User: Which surface of this DUF86 domain-containing protein, from the Patescibacteria group, does the minibinder cover?

Target: MDNFEKISLRLAKLEEYRKALNRFKAVEAVDLQKDRDKAAIVERNLQLAIECCVDIAELLIISGRLKKADDGKDAIIIVGEAGIIDKEFAREFSKTVGFRNLLIHEYLDIDYQKVAENLKSNLEDFEVFAQSVARYLTG

Starting binder: MSKEERRKRNLEKFKKLYEEYLKTGKVPEEEYDDPFDGVKEILKKHPGPEAEKALKTLFRLAAKP

Backbone model:
Amino acid sequence: MDNFEKISLRLAKLEEYRKALNRFKAVEAVDLQKDRDKAAIVERNLQLAIECCVDIAELLIISGRLKKADDGKDAIIIVGEAGIIDKEFAREFSKTVGFRNLLIHEYLDIDYQKVAENLKSNLEDFEVFAQSVARYLTG
Amino acid sequence: MSKEERRKRNLEKFKKLYEEYLKTGKVPEEEYDDPFDGVKEILKKHPGPEAEKALKTLFRLAAKP
């Protein structure tokens, strides 16, 4: 399979970002608002985890010769339509990619309530995505 | 053979390749249309801790139902 090595390395990176975030899964918005260092760690690892998933999806599109994606959200959808990840999961997970855009473009106005509320489910989504990709690579 | 059975078989072969590498330090030569060329590429390009992280992560994720 083309891009097997590149995708596998990114799965390991995603695991690193997930592990870094996991110690904050019980964090509350006030903790992030009061502690700039903690907020920076959460924001950066969340952004990097999402970028890793988009990179993996784009590599899968290339290796599978799937239709060209318009953006990162579309890449996740296309991978779901191809059956590499569950189609319904892909639709929901693509919303997390949209959240990454808010982290980048609205740097000065981040909604820490939304970050804290979604962190646990985002971590679960990253694991489901990674499992589906790994099963595809080995199937 | 089902997709799940094929995946499990392939995973066991990947693990065996990695275990042999750990014992011998050698990566078998690539074969035409080699289904294991990706694992061999990882071992050749990223020997040591990086390959270990990548392959152990892959094996853990793929083993889950």

Expert: It covers helices at both ends of the target chain, where Phe4, Leu9, Leu11, Ala134, Leu137 and Thr138 offer a largely nonpolar patch bordered by Glu5, Glu15, Glu127 and Arg135. Every structure and binding effect here is computed, not measured. Each candidate is compared with the parent sequence, the best design so far.

User: Binder Phe14 rests on target Phe4 and Thr138, and binder Val39 also meets Phe4. What do p.Phe14Val and p.Val39Tyr do together?

Expert: They are predicted to be harmful. Tyr39 still meets Phe4, but Val14 has no lasting target contact. Valine may be too short, though either substitution could be responsible.

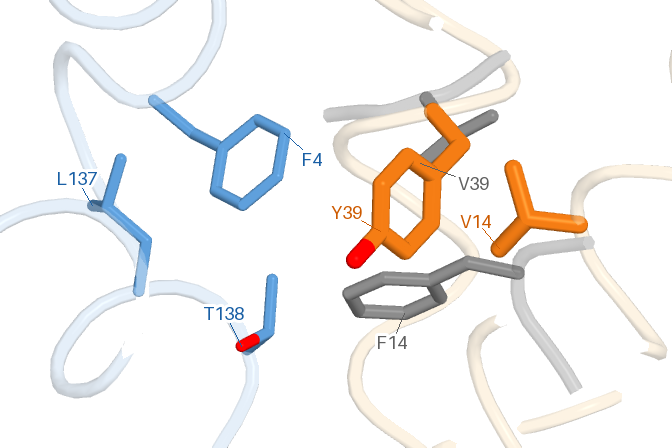
Binder p.Phe14Val and p.Val39Tyr near target Phe4, Leu137 and Thr138, with old side chains gray, new ones orange and target residues blue. Only one of the repeated predictions is pictured each time, with dashes for its possible hydrogen bonds; the description keeps to bonds found in a majority of the models.

User: What about p.Glu41Tyr with p.Glu50Ser? Binder Glu41 lies against the like-charged target Glu5, and Glu50 against target Leu9.

Expert: This is a much poorer predicted binder. Tyr41 stays on Glu5 without the repulsion, but Ser50 only grazes Leu9, and binder Arg7 leaves target Thr138 and Gly139. Lost packing may outweigh the charge relief.

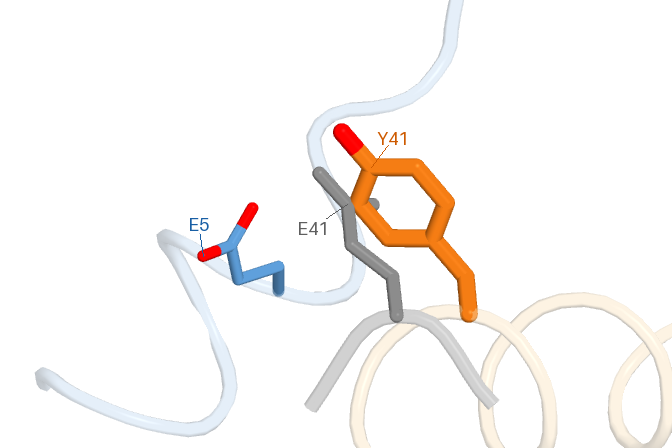
Binder p.Glu41Tyr beside target Glu5.

User: Binder Lys45 just brushes target Glu5. How does p.Lys45Gln fare?

Expert: It is predicted to be harmful. Gln45 brushes Glu5 too, while binder Glu41 loses that residue and Arg7 loses target Thr138. The local contacts offer no clear explanation.

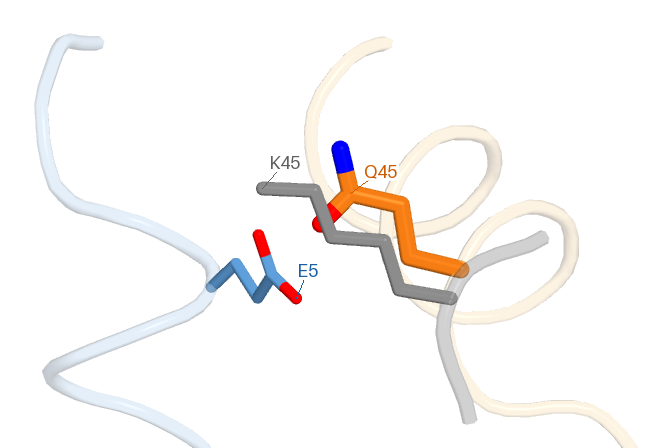
Binder p.Lys45Gln beside target Glu5.

User: And p.Phe14Met, where the ring in the binder's first helix touches target Phe4 and Thr138?

Expert: That gives a better predicted binder and becomes the parent sequence. Met14 keeps both contacts, so the gain may come from a flexible nonpolar chain fitting more comfortably than a rigid ring.

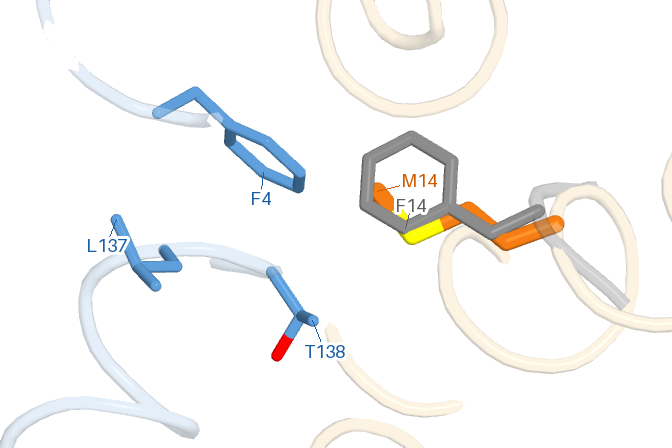
Binder p.Phe14Met among target Phe4, Leu137 and Thr138.

User: Binder Leu22, in the same helix, has no regular target contact. What follows from p.Leu22Glu?

Expert: The substitution is predicted to be harmful. Glu22 makes no regular contact either, so the interface does not explain it. The leucine might support the binder's own fold.

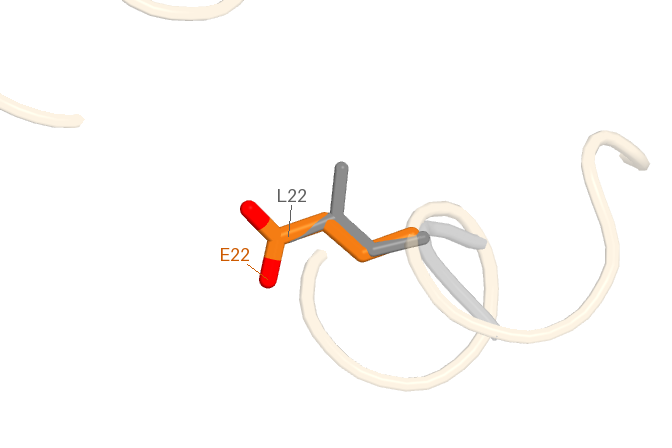
Binder p.Leu22Glu, with no target residue close enough to draw.

User: Glu50 and Ala54, in the binder's third helix, both touch target Leu9. What of p.Glu50Leu plus p.Ala54Leu?

Expert: The pair is predicted to be very harmful. Both leucines reach Leu9, but binder His46 loses it, and binder Thr57 loses target Leu11 and Ala12. Extra bulk may push the helices apart despite the matching nonpolar chemistry.

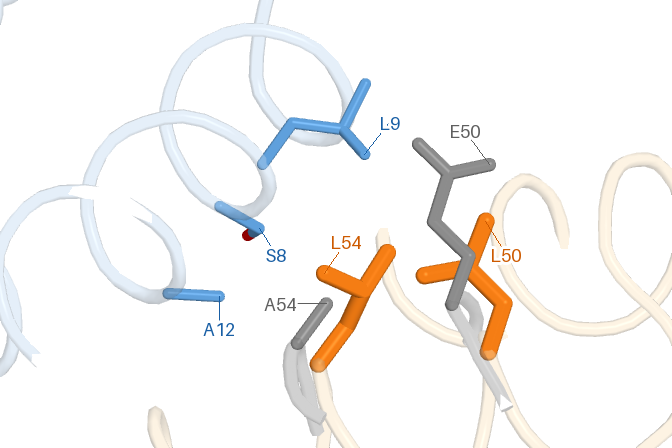
Binder p.Glu50Leu and p.Ala54Leu near target Ser8, Leu9 and Ala12.

User: In this parent sequence, Lys45 forms a salt bridge with target Glu5, and Leu61 nestles among target Leu11, Ala130, Gln131 and Ala134. How about p.Lys45His with p.Leu61Asn?

Expert: The candidate is a far poorer predicted binder, and its position on the target is too uncertain to assign contacts. A polar amide in that mostly nonpolar hollow is a plausible cause, but losing the salt bridge could contribute.

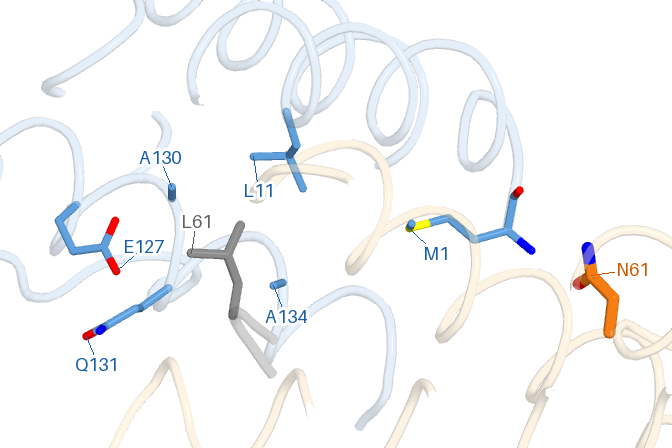
Binder p.Leu61Asn, overlaid on the earlier pose, near target Leu11, Ala130, Gln131 and Ala134.

User: Early in the binder's second helix, Phe36 has no consistent target contact and Asp37 skims target Met1. What happens with p.Phe36Pro and p.Asp37Glu?

Expert: Together they are predicted to be helpful, and both join Met14 in the parent sequence. Neither new residue holds the target, but binder Asp34 now hydrogen bonds to the Met1 backbone, and binder Pro35 gains target Leu137 and Thr138. Proline suits a helix's first turn, so the pair may reposition these neighbors.

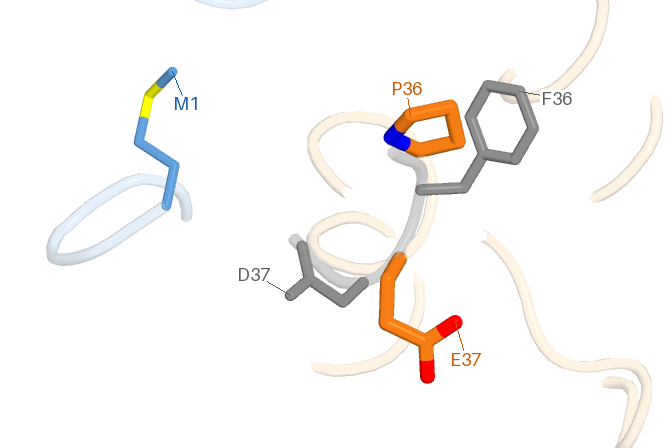
Binder p.Phe36Pro and p.Asp37Glu near target Met1.

User: Binder His46, in a loop, hydrogen bonds to target Glu5 and leans on Glu5 and Leu9. What does p.His46Asn do?

Expert: It makes a poorer predicted binder. Asn46 keeps none of those contacts, and binder Glu50 also leaves Leu9, although salt bridges appear elsewhere. The smaller amide probably cannot match the ring's combined packing and hydrogen bonding.

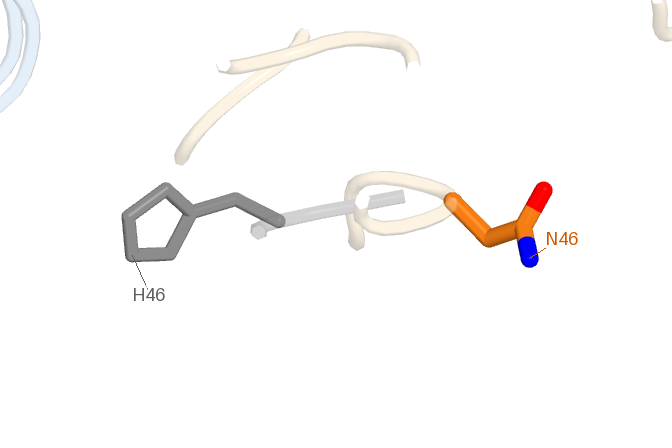
Binder p.His46Asn, with the old binder overlaid on the new pose and no target residue close enough to draw.

User: Binder Val39 now hardly reaches target Phe4, while Ala54 sits on target Leu9. And with p.Val39Phe and p.Ala54Leu?

Expert: These are predicted to be very harmful. Phe39 meets Phe4 and Leu54 meets Leu9, but binder Met14 and Glu50 lose those respective partners. The larger side chains seem to displace existing contacts.

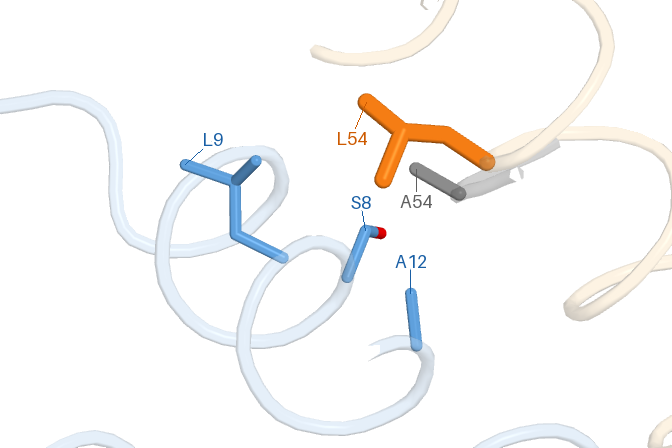
Binder p.Ala54Leu near target Ser8, Leu9 and Ala12.

User: What about p.Lys45Ile, given that binder Lys45 lies along target Glu5?

Expert: A much poorer predicted binder results. Ile45 touches Phe4 as well as Glu5, but binder Arg7 and Asn10 lose their hold on target Thr138. A branched nonpolar residue offers the carboxylate no polar partner and may tilt the binder.

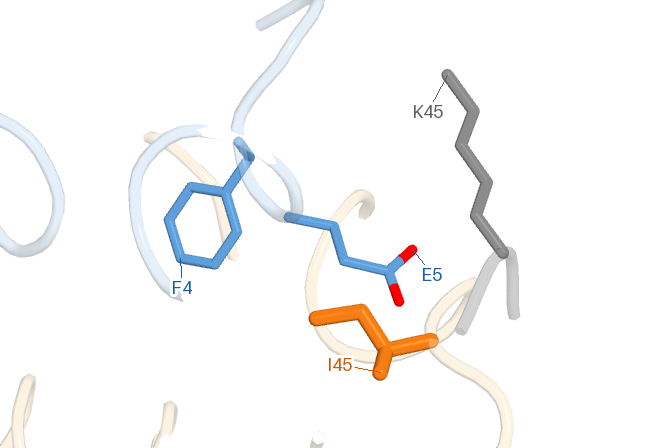
Binder p.Lys45Ile near target Phe4 and Glu5, with the old binder overlaid on the new pose.

User: Binder Asp34 hydrogen bonds to the target's Met1 backbone, and Pro35 covers target Phe4, Leu137 and Thr138. How do p.Asp34Leu and p.Pro35Tyr fare?

Expert: They are predicted to be strongly harmful. Neither replacement stays in contact with the target. Leucine's side chain cannot hydrogen bond, and tyrosine may not fit where the compact proline does.

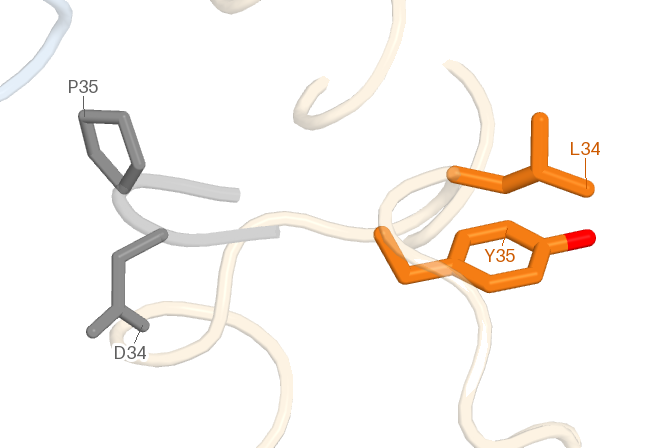
Binder p.Asp34Leu and p.Pro35Tyr, with the old binder overlaid on the new pose and no target residue close enough to draw.

User: Binder Met14 touches target Phe4 and Thr138, while Ala63 has no steady partner there. What of p.Met14Phe with p.Ala63Ser?

Expert: This candidate is a far poorer predicted binder. Phe14 touches the same residues and Ser63 still has no partner, so contacts do not explain it. The result agrees with the earlier preference for methionine, though serine might also weaken the helix.

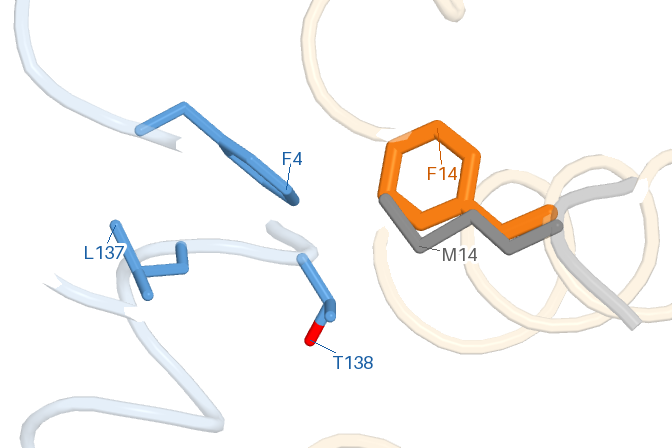
Binder p.Met14Phe among target Phe4, Leu137 and Thr138.

User: Binder Arg7 lies across target Arg135, Thr138 and Gly139, putting two positive charges close together. What does p.Arg7Met do?

Expert: It is predicted to be harmless, with no real gain, so Arg7 stays. Met7 keeps all three contacts, suggesting that packing matters more than charge here.

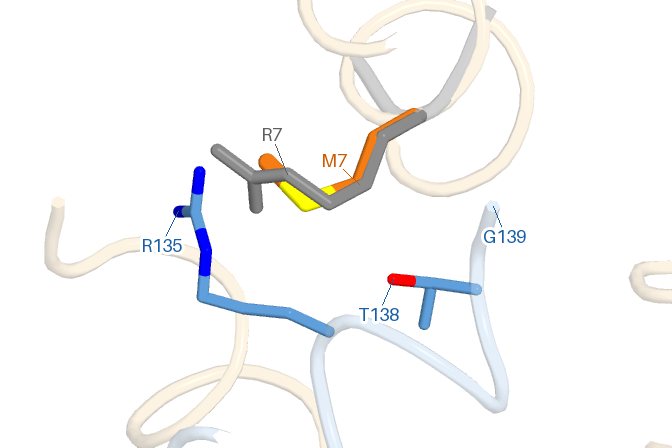
Binder p.Arg7Met beside target Arg135, Thr138 and Gly139.

User: And p.Ala62Pro, where the binder's third helix meets target Ala134 and Thr138?

Expert: That is predicted to be severely harmful, leaving no reliable bound arrangement. Proline lacks a backbone amide hydrogen and probably distorts the helix where it closely approaches the target.

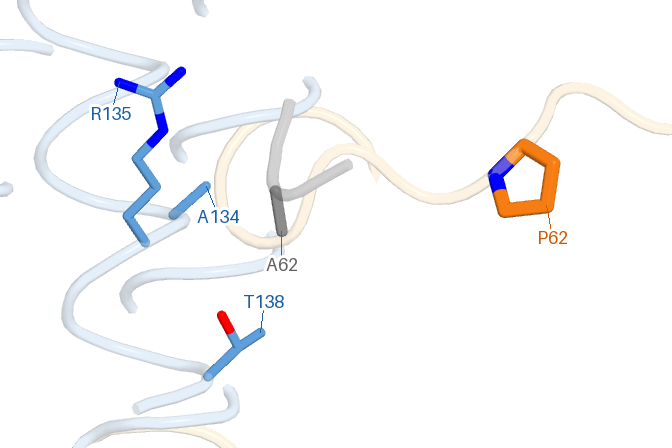
Binder p.Ala62Pro, overlaid on the earlier pose, near target Ala134, Arg135 and Thr138.

User: What about p.Arg7Gln with p.Lys45Asn? Binder Arg7 spans target Arg135, Thr138 and Gly139, and Lys45 touches target Glu5.

Expert: The pair is predicted to be harmless but no better, and is not kept. Gln7 hydrogen bonds to Thr138 and Asn45 to Glu5, while binder Lys64 and Pro65 lose their backbone hydrogen bonds to Arg135. Gains and losses may cancel.

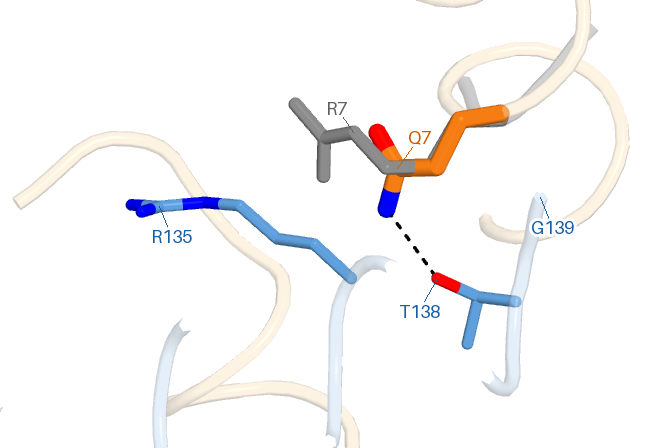
Binder p.Arg7Gln beside target Arg135, Thr138 and Gly139.

User: Neither binder Lys13, in the first helix, nor Pro28, in a loop, regularly touches the target. How do p.Lys13Ala and p.Pro28Phe fare?

Expert: They yield a poorer predicted binder. Both positions remain without steady contacts, and binder Pro65 loses its hydrogen bond to target Arg135. The effect is presumably indirect, perhaps through the binder's shape.

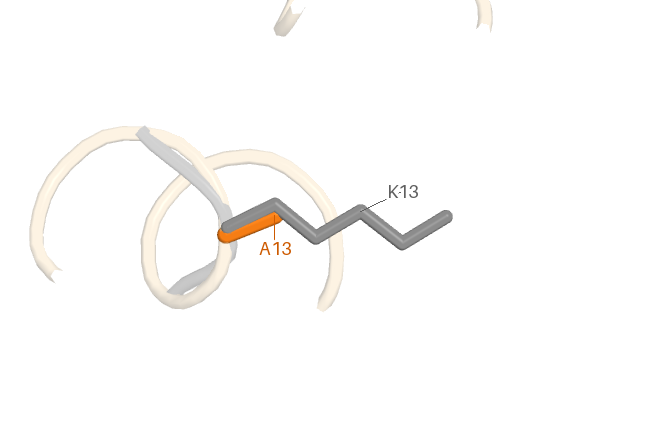
Binder p.Lys13Ala, with no target residue close enough to draw.

User: With binder Arg7 on target Arg135, Thr138 and Gly139, and Val39 grazing target Phe4, what do p.Arg7Gln and p.Val39Phe do?

Expert: The combination is predicted to be harmful. Gln7 hydrogen bonds to Thr138 and Phe39 reaches Phe4, but binder Asp34 loses target Met1, and Pro35 loses Leu137 and Thr138. Since Gln7 is tolerated alongside Asn45, crowding by Phe39 is the likelier cause, though unproven.

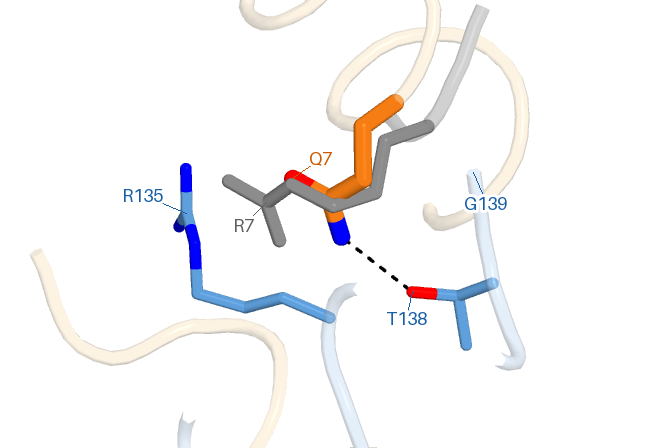
Binder p.Arg7Gln near target Arg135, Thr138 and Gly139.

User: Which design is best overall?

Expert: The one carrying p.Phe14Met, p.Phe36Pro and p.Asp37Glu is a far better predicted binder than the start, with a confidently modelled interface.

Final binder: MSKEERRKRNLEKMKKLYEEYLKTGKVPEEEYDDPPEGVKEILKKHPGPEAEKALKTLFRLAAKP

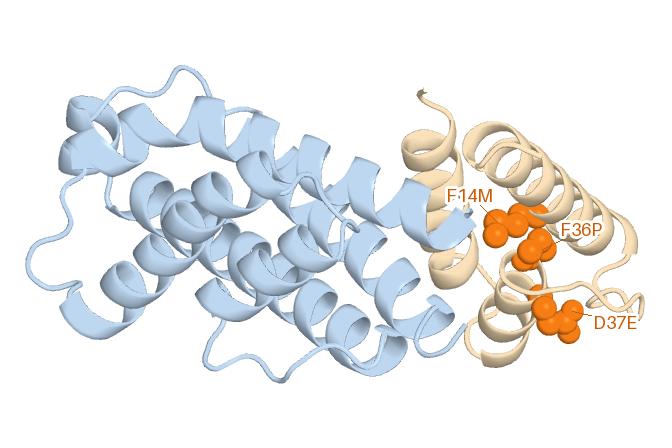
The final complex, with the target pale blue, the binder pale orange and side chains differing from the start as orange spheres.

User: So what does this target want from a binder?

Expert: The predictions favor snug nonpolar packing around target Phe4, Leu137 and Thr138, supplied by the binder's flexible Met14, compact Pro35, Ile42 and Leu58. Binder Leu61 fills the hollow by target Leu11 and Ala134, while small Ala54 and Ala62 let the helices approach closely.

At the rim, they favor binder His46 and lysine at 45 against target Glu5, Asp34 by target Met1, and Arg60 bridging target Glu15 and Glu127, although Arg60 is never varied. Binder position 7 tolerates an uncharged side chain, and Pro36 with Glu37 appears to help indirectly.

They disfavor isoleucine at binder position 45, proline at 62 and asparagine at 46. Bulk at 39 or 54 and a polar residue at 61 also look unfavorable, though these appear only in paired substitutions.